The binder covered a helical surface of an HPt domain-containing protein from Zhongshania, where charged and polar side chains lay among hydrophobic patches. All structures and outcomes described here were computed, and none was measured in an experiment.

Target sequence: MSQNNKHTPESIDAQLAELQKGYISKLSEKLQAIMVLWNTYTANKNDADELHKLYRAVHSVAGTSAMLNITEVHQICAEIELILLQMLNPEADEISDHTKLHQLFSQLQILRSNHDFKAMPINLNEHLS

Starting antibody Fv: VH: QVQLVQSGAEVRKPGASVKVSCKASGDTSTKLAISWVRQAPGQGLEWMGGIDSTINMLNYAQAFQGRVTITANESTSTAYMELSSLRSEDTAIYYCARLGTIYISFDYWGAGTLVTVSS VL: DIQMTQSPSTLSASIGDRVTITCRASEGITVYLAWYQQKPGKAPKLLIYKASTLQSGAPSRFSGSGSGTDFTLTISSLQPDDFATYYCQQSFNEFRTFGGGTKLEIK

Folding the sequences together gives this model.
């Protein structure tokens, strides 16, 4: 019998836990890519294309980190995302002080450097495949 | 105006592989952010996975993990989806769709590629 | 994955009717929901993004509302061009899941 019962609640939780592990294994690279986009944007502040790329990258990590219980990464990225969204508003004045963004990106860099993402378990009863 | 041009229809036997391409043209000043979405006859849309080099994103839906490979060639603005170990239930139209930069949504779609898997 | 549940699966309506289609997410997705229209033999077309923002070129009779888990697409006065299948899709995270679709048919 080779049939695998992938639709049980325990099997679903095991699949989510495996997604979390896989995402965490890539998260350092994802955060580095975000840092590169931030550095590129600050070197080229009039480029709306670079701001949009940075926003998309930060949004993607923020939402996925929320789903996968990677709470500190989610919280920092969600805060960055709100600021970037304001900057993308065509009626918004340009933000003259990037101090808060520098602080938030520094916090992400510390998390990345320490490989300490503080992920919470997906489920109390994990199942190995 | 962005256009996504997909490769032509394919016929395969069960157990084979198929590789579908998606070339972006028009406004291609940004890196590719492409997802693949399939639709079996009379069925709904099913997200298969996506690639976005901007954020080192390469993700597959759990149902396709281990059978799908998504790649991109930025110099030709072309994304590829390869599906292996084909079964008859893999008969579907396979769409590529571009993830919009502001909208976080699929703003441009290819016309689709019919893949038929039959004995 | 975030599951997206659409209702109804099929809806019959007449030209001029006000039509409402609903979509529910299994988790909060804030406002990161899109609506697509698909006609037979054609690729889907983006109608609404971020729950309520109308895509450029989409008719103003389409509107979206909702946040969190419950979302609605409304067509204020149904036109012949609106008979199609409508899909919701979450854009909250990297796993872009779709709803099952709502087929809107002429009564």
């Amino acid at each position: 019998m080779s049939q695998n019962n992938k639709h049980t609640p325990e099997s679903i939780d095991a699949q989510l836990a495996e997604l979390q592990k896989g995402y965490i294994s890539k998260l350092s690279e994802k955060l580095q890519a975000i840092m590169v986009l931030w550095n590129t944007y600050t070197a080229n502040k009039n480029d709306a294309d670079e701001l949009h790329k940075l926003y998309r990258a930060v949004h993607s990590v923020a939402g996925t980190s929320a789903m996968l219980n990677i709470t500190e990464v989610h919280q920092i990225c969600a805060e960055i995302e709100l600021i970037l969204l304001q900057m993308l508003n065509p009626e918004a004045d340009e933000i003259s002080d990037h101090t808060k963004l520098h602080q938030l990106f520094s916090q992400l860099q510390i998390l990345r450097s320490n490989h300490d993402f503080k992920a919470m378990p997906i489920n109390l009863n994990e199942h190995l495949s | 105006q962005v256009q996504l041009v997909q490769s032509g229809a394919e016929v395969r036997k069960p157990g084979a592989s198929v590789k579908v391409s998606c070339k972006a043209s028009g406004d291609t000043s940004t890196k590719l952010a492409i997802s693949w979405v399939r639709q079996a006859p009379g069925q709904g849309l099913e997200w298969m996975g996506g690639i976005d080099s901007t954020i080192n994103m390469l993700n597959y839906a759990q149902a396709f993990q281990g059978r799908v490979t998504i790649t991109a060639n930025e110099s030709t603005s072309t994304a590829y989806m390869e599906l292996s170990s084909l079964r008859s239930e893999d008969t579907a139209i396979y769409y590529c769709a571009r993830l919009g930069t502001i909208y976080i949504s699929f703003d441009y779609w290819g016309a689709g590629t019919l893949v038929t898997v039959s004995s | 994955d975030i599951q997206m549940t659409q209702s109804p699966s099929t809806l019959s309506a007449s030209i001029g009717d006000r039509v409402t289609i609903t979509c529910r997410a299994s988790e909060g997705i804030t406002v990161y929901l899109a609506w697509y229209q698909q006609k037979p033999g054609k690729a889907p077309k983006l109608l609404i993004y971020k729950a309520s923002t109308l895509q450029s070129g989409a008719p103003s009779r389409f509107s979206g509302s909702g946040s969190g888990t419950d979302f609605t697409l409304t067509i204020s006065s149904l036109q012949p061009d609106d008979f199609a299948t409508y899909y919701c899709q979450q854009s909250f995270n990297e796993f872009r899941t779709f709803g099952g679709g709502t087929k809107l048919e002429i009564k």

Numbering ran sequentially along each chain, and binder residues are marked VH or VL. At the start, CDR-H2 and CDR-H3 gathered around target Arg56, CDR-L1 reached target Tyr55, His59 and Glu81, and CDR-L3 lay across target Gly63, Thr64 and Met67. Each variant was compared with the parent, the best design up to that point.

## Trial 1: VL Y32L and F95L

VL Tyr32 hydrogen-bonded to target Tyr55 and Glu81 and rested against His59, while VL Phe95 contacted target Leu19 and Met67. Introducing leucine at both positions greatly decreased predicted affinity. No reliable complex emerged. Lost hydrogen bonds or lost aromatic surface could have been responsible.

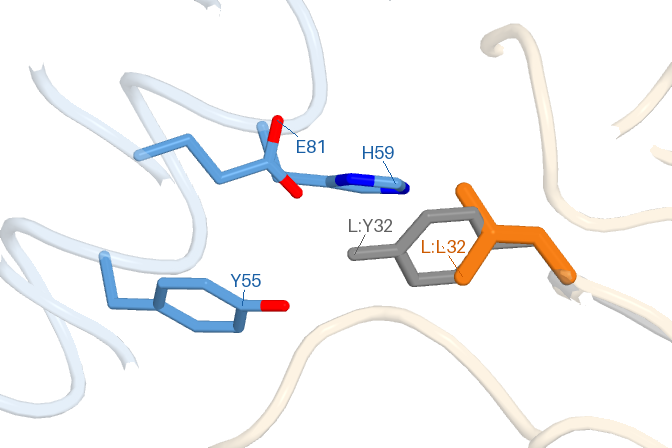
VL Y32L overlaid on the parent pose, with the old side chain gray, the new one orange, and target Tyr55, His59 and Glu81 blue. In every panel, a dashed line is a polar contact in that particular model; only those that persist from model to model count as bonds in the text.

## Trial 2: VH K31R

VH Lys31, in CDR-H1, had no persistent contact with the target. The K31R variant was predicted to bind far less avidly than the parent. It could not be placed with confidence, although the positive charge was retained, and the contacts offered no explanation.

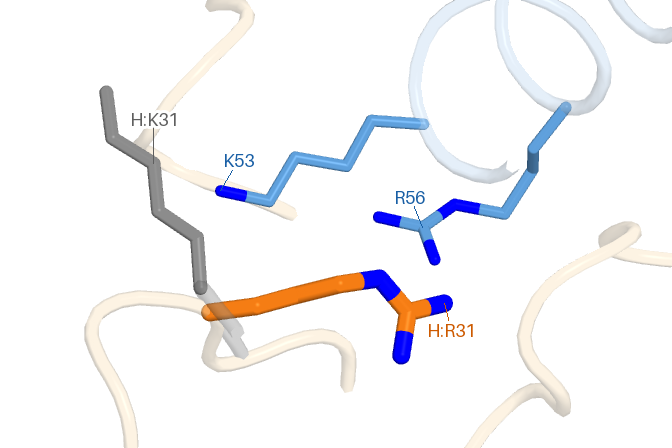
VH K31R overlaid on the parent pose, near target Lys53 and Arg56.

## Trial 3: VL N93H

VL Asn93, in CDR-L3, lay against target Gly63 and Thr64. As modelled, the N93H variant bound about as tightly as the parent. Histidine kept both contacts and added target Met67, apparently to little benefit, and was not carried forward.

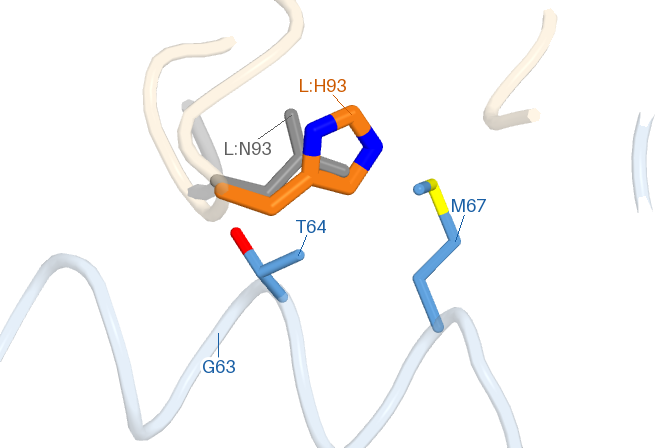
VL N93H beside target Gly63, Thr64 and Met67.

## Trial 4: VH N56D and I104G

VH Asn56, in CDR-H2, grazed target Ala33, while VH Ile104, in CDR-H3, contacted target Tyr55, Arg56 and His59. Introducing N56D and I104G left predicted affinity essentially unchanged, and the parent stayed.

Neither new residue held a contact, and VH Leu99 lost target Arg56. However, VH Ile55 gained target Lys53, and VH Ile102 gained target Tyr55 and Arg56, so neighbours may have compensated.

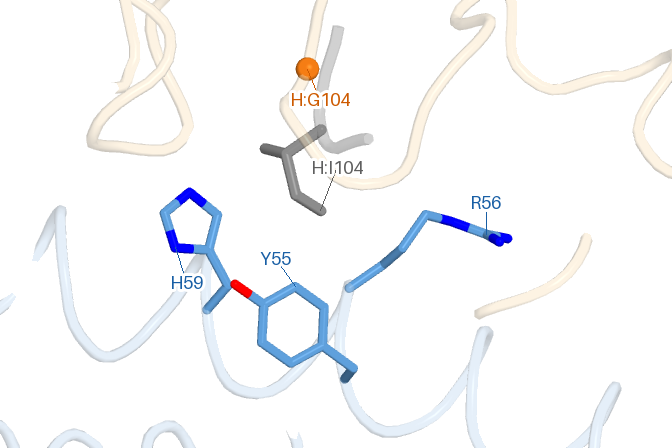
VH I104G beside target Tyr55, Arg56 and His59.

## Trial 5: VH I102Y and VL E94A

VH Ile102 touched target His52. VL Glu94, in CDR-L3, hydrogen-bonded to target Tyr23 and Thr64, contacted Ser60 and formed a salt bridge with Lys30. The double variant was expected to bind much less avidly than the parent. Its position on the target was uncertain. Removing a carboxylate with several polar partners was a plausible cause, though the bulky tyrosine could also have interfered.

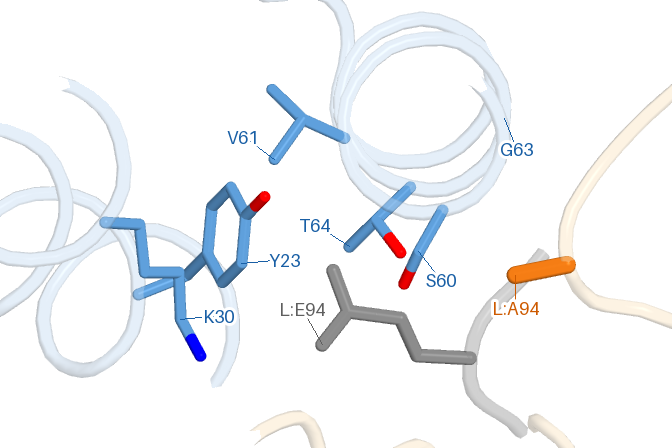
VL E94A among target Tyr23, Lys30, Ser60 and Thr64.

## Trial 6: VL N93R

Arginine replaced VL Asn93, next to target Gly63 and Thor64. In the prediction, this variant bound far less tightly than the parent, with no dependable pose. Since histidine had been tolerated, arginine's length or full positive charge may have suited this close approach to the helix poorly.

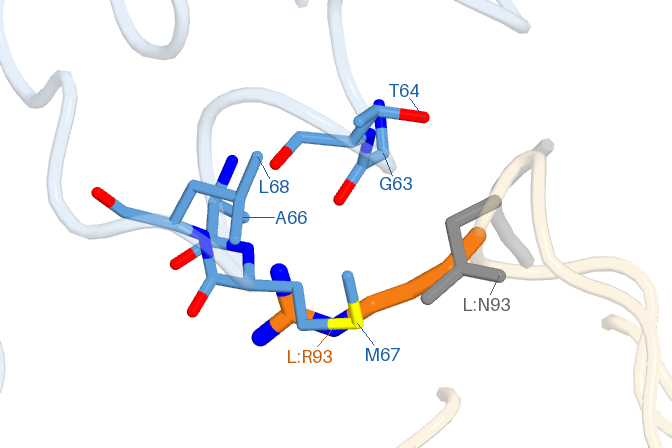
VL N93R overlaid on the parent pose, near target Gly63, Thor64 and Met67.

## Trial 7: VH D52N and VL E94Q

VH Asp52, in CDR-H2, formed a salt bridge with target Arg56, as VL Glu94 did with target Lys30. Converting both acids to amides sharply decreased predicted affinity and left no convincing complex. Amides preserve approximate shape and can still hydrogen-bond, which suggested that charge mattered at one or both sites.

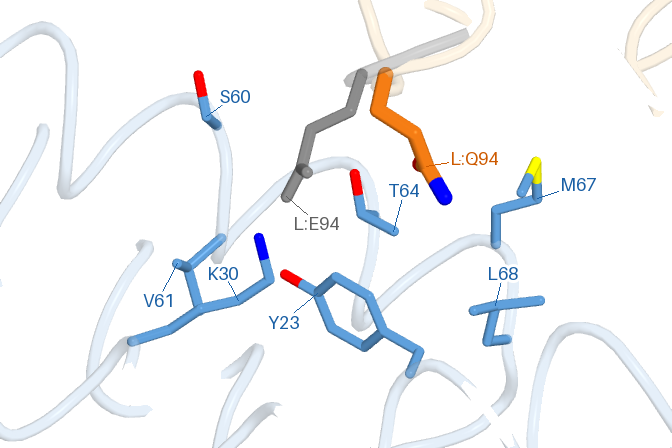
VL E94Q overlaid on the parent pose, near target Tyr23, Lys30 and Thr64.

## Trial 8: VH I55L

VH Ile55, in CDR-H2, sat against target Ala57. The I55L variant was predicted to bind far less avidly than the parent. Its placement was unresolved. Leucine has the same size but branches farther from the backbone, so this site probably depended on shape as well as hydrophobicity.

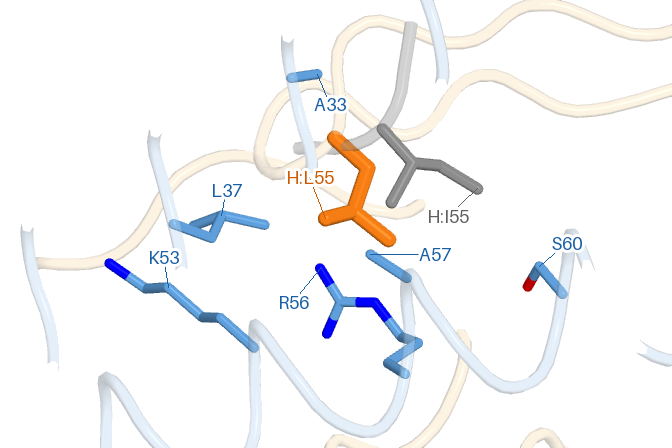
VH I55L overlaid on the parent pose, near target Leu37, Lys53, Arg56 and Ala57.

## Trial 9: VH D52W and I102T

VH Asp52 paired with target Arg56, and VH Ile102 contacted target His52. With tryptophan and threonine in their places, modelled binding was much weaker than the parent's. No trustworthy pose was found. The pair removed a salt bridge and made a hydrophobic contact residue more polar, and either change might have hurt.

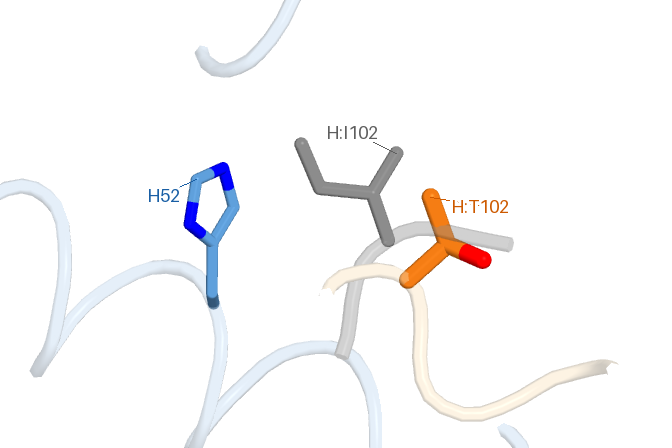
VH I102T overlaid on the parent pose, beside target His52.

## Trial 10: VH L32Y

VH Leu32, in CDR-H1, made no lasting target contact. Introducing L32Y increased predicted affinity, and the variant became the parent.

The tyrosine did not engage the target either. Elsewhere, VH Ile55 gained target Lys53 and framework VL Ile2 gained target Met67, while VH Gln62 lost target Gln15 and VH Leu99 lost target Arg56. The benefit was presumably indirect, perhaps through the seating of the loops.

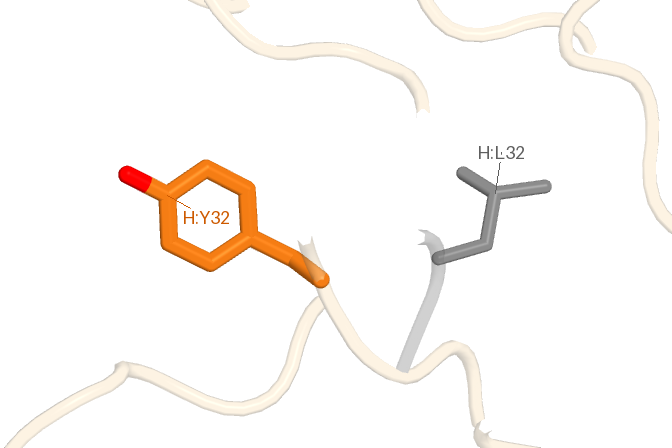
VH L32Y, with the old binder overlaid on the new pose and no target residue close enough to draw.

## Trial 11: VH D52W

This time the replacement of VH Asp52, the partner of target Arg56, came alone. The D52W variant was expected to bind far less avidly than the new parent, and it gave no reliable pose. Tryptophan was thus damaging by itself, probably through lost charge, added bulk or both.

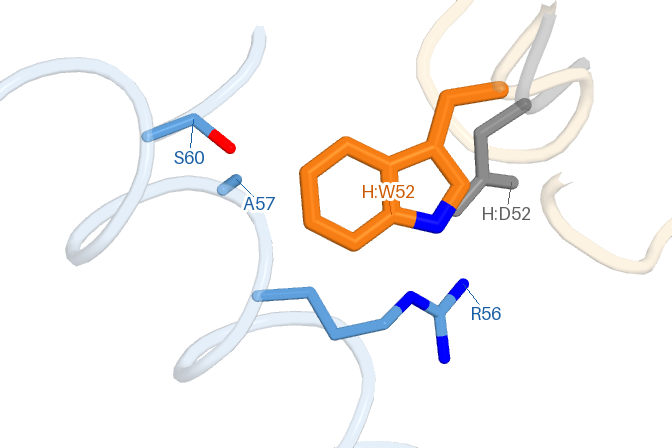
VH D52W overlaid on the parent pose, near target Arg56, Ala57 and Ser60.

## Trial 12: VH T54A

VH Thr54, in CDR-H2, hydrogen-bonded to target Arg56. As computed, the T54A variant bound more tightly than the parent and replaced it.

Alanine gave up that bond and settled against target Lys53, while VH Ile102 gained a backbone hydrogen bond with target Tyr55. The smaller residue may have allowed a better fit. An interface hydrogen bond can be worth little, because its partners must first shed water.

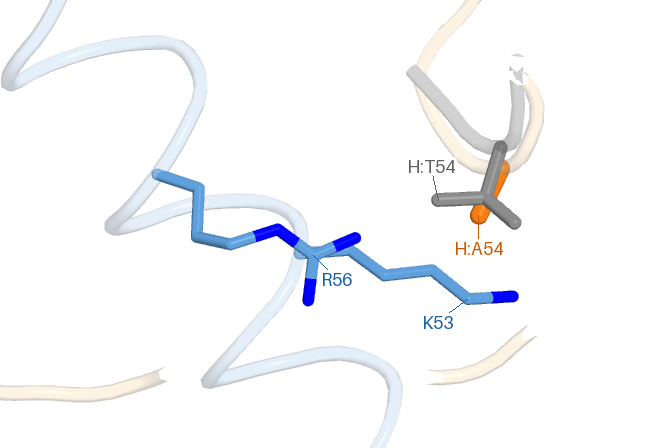
VH T54A beside target Lys53 and Arg56.

## Trial 13: VH G100A and I102V

In CDR-H3, VH Gly100 had no regular target contact, while VH Ile102 touched target Leu88 and made the backbone bond with Tyr55. Introducing G100A and I102V increased predicted affinity, and both were kept.

Alanine made no stable contact, and valine only brushed target His52, Tyr55, Leu85 and Leu88. However, VH Met57 now met target Ser60, VH Thr101 met target His52, and VL Tyr32 hydrogen-bonded to target His59. A stiffer or less bulky loop might have helped, but neither substitution was tested alone.

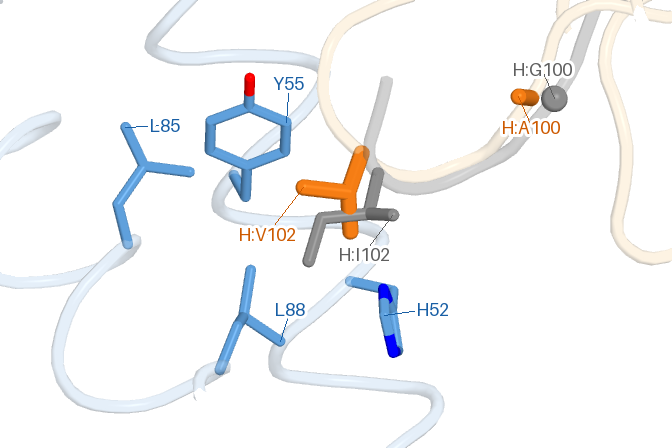
VH I102V and G100A, with target His52, Tyr55, Leu85 and Leu88.

## Trial 14: VH K31Y and I104V

VH Lys31 now lightly touched target Arg56, and VH Ile104 lay against target Tyr55 and His59. The double variant was predicted to bind much less avidly than the parent.

The binder took a different pose, with no consistent contact from the tyrosine and valine just reaching target Arg56. Trials 2 and 4 cast more suspicion on the loss of VH Lys31, although the parent had changed since then.

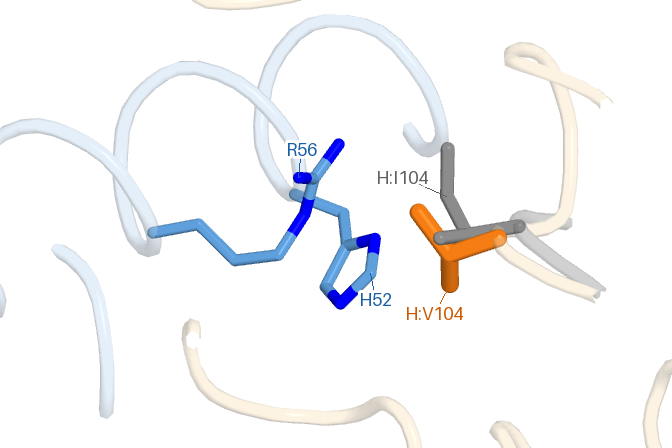
VH I104V near target His52 and Arg56, with the old binder overlaid on the new pose.

## Trial 15: VH T101I and VL E94L

VH Thr101 contacted and hydrogen-bonded to target His52, and VL Glu94 retained its polar network. In the model, the variant with both substitutions bound far less tightly than the parent.

Isoleucine still touched target His52, without the hydrogen bond. Leucine kept target Ser60 and the backbone bond with Thr64, but lost the salt bridge and side-chain hydrogen bonds. VL Ile2 and VL Glu27 also parted from target Met67. A hydrophobic residue in the glutamate's polar site was the likelier cause, though it was not isolated.

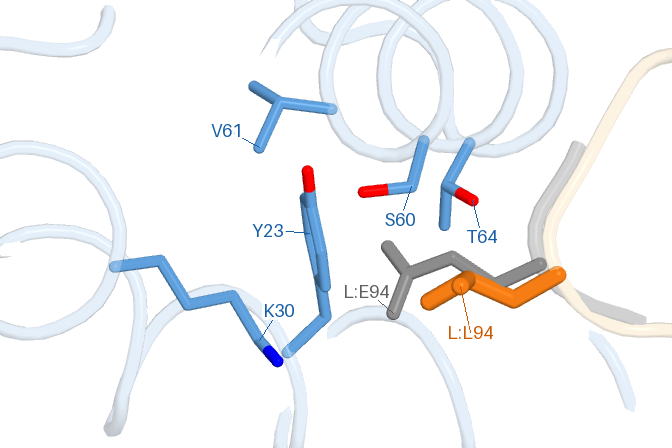
VL E94L among target Tyr23, Lys30, Ser60 and Thr64.

## Trial 16: VH A33P and T101L

VH Ala33, in CDR-H1, had no sustained contact, while VH Thr101 remained bonded to target His52. Introducing A33P and T101L increased predicted affinity, and both were retained.

Proline lay against target Arg56, and leucine spanned target His52 and Arg56. VH Val102 gained target Tyr55, and VH Ile104 exchanged target His59 for Arg56. Arginine's aliphatic stem and flat head both accept nonpolar neighbours, so the pair may have helped by enclosing it.

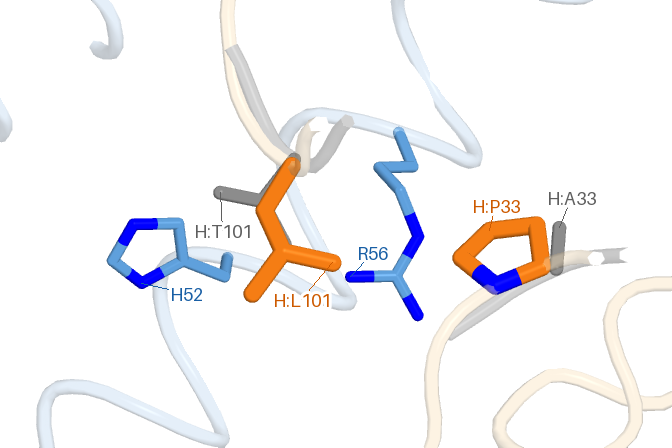
VH T101L and A33P beside target His52 and Arg56.

## The resulting design

The best design combined VH L32Y, A33P, T54A, G100A, T101L and I102V with an unchanged VL, and was predicted to bind far better than the start.

Final sequence: VH: QVQLVQSGAEVRKPGASVKVSCKASGDTSTKYPISWVRQAPGQGLEWMGGIDSAINMLNYAQAFQGRVTITANESTSTAYMELSSLRSEDTAIYYCARLALVYISFDYWGAGTLVTVSS VL: DIQMTQSPSTLSASIGDRVTITCRASEGITVYLAWYQQKPGKAPKLLIYKASTLQSGAPSRFSGSGSGTDFTLTISSLQPDDFATYYCQQSFNEFRTFGGGTKLEIK

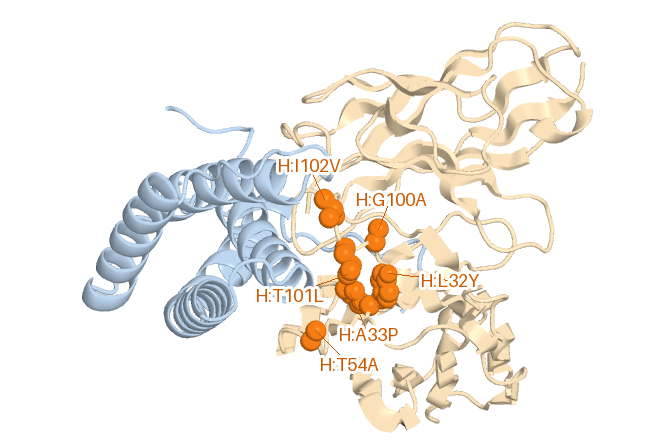
The final complex, with the target pale blue, the binder pale orange and the substituted side chains as orange spheres.

Around target Arg56, the predictions favored an aspartate at VH 52 within a nonpolar rim of VH Pro33, Ile55, Leu101 and Ile104. They also favored a small alanine at VH 54, tyrosine at VH 32 away from the contact surface, and VH Ala100 with Val102 as a pair.

On the VL side, the favored design kept Tyr32 for hydrogen bonds to target Tyr55, His59 and Glu81, and VL Phe95 for hydrophobic contact with target Leu19 and Met67. VL Glu94 still bonded to target Tyr23 and Thor64, although its salt bridge was no longer evident. Every variant lacking that glutamate fared much worse, always alongside another substitution.

The predictions argued most directly against tryptophan at VH 52, arginine at VL 93, and two seemingly conservative substitutions, VH K31R and I55L.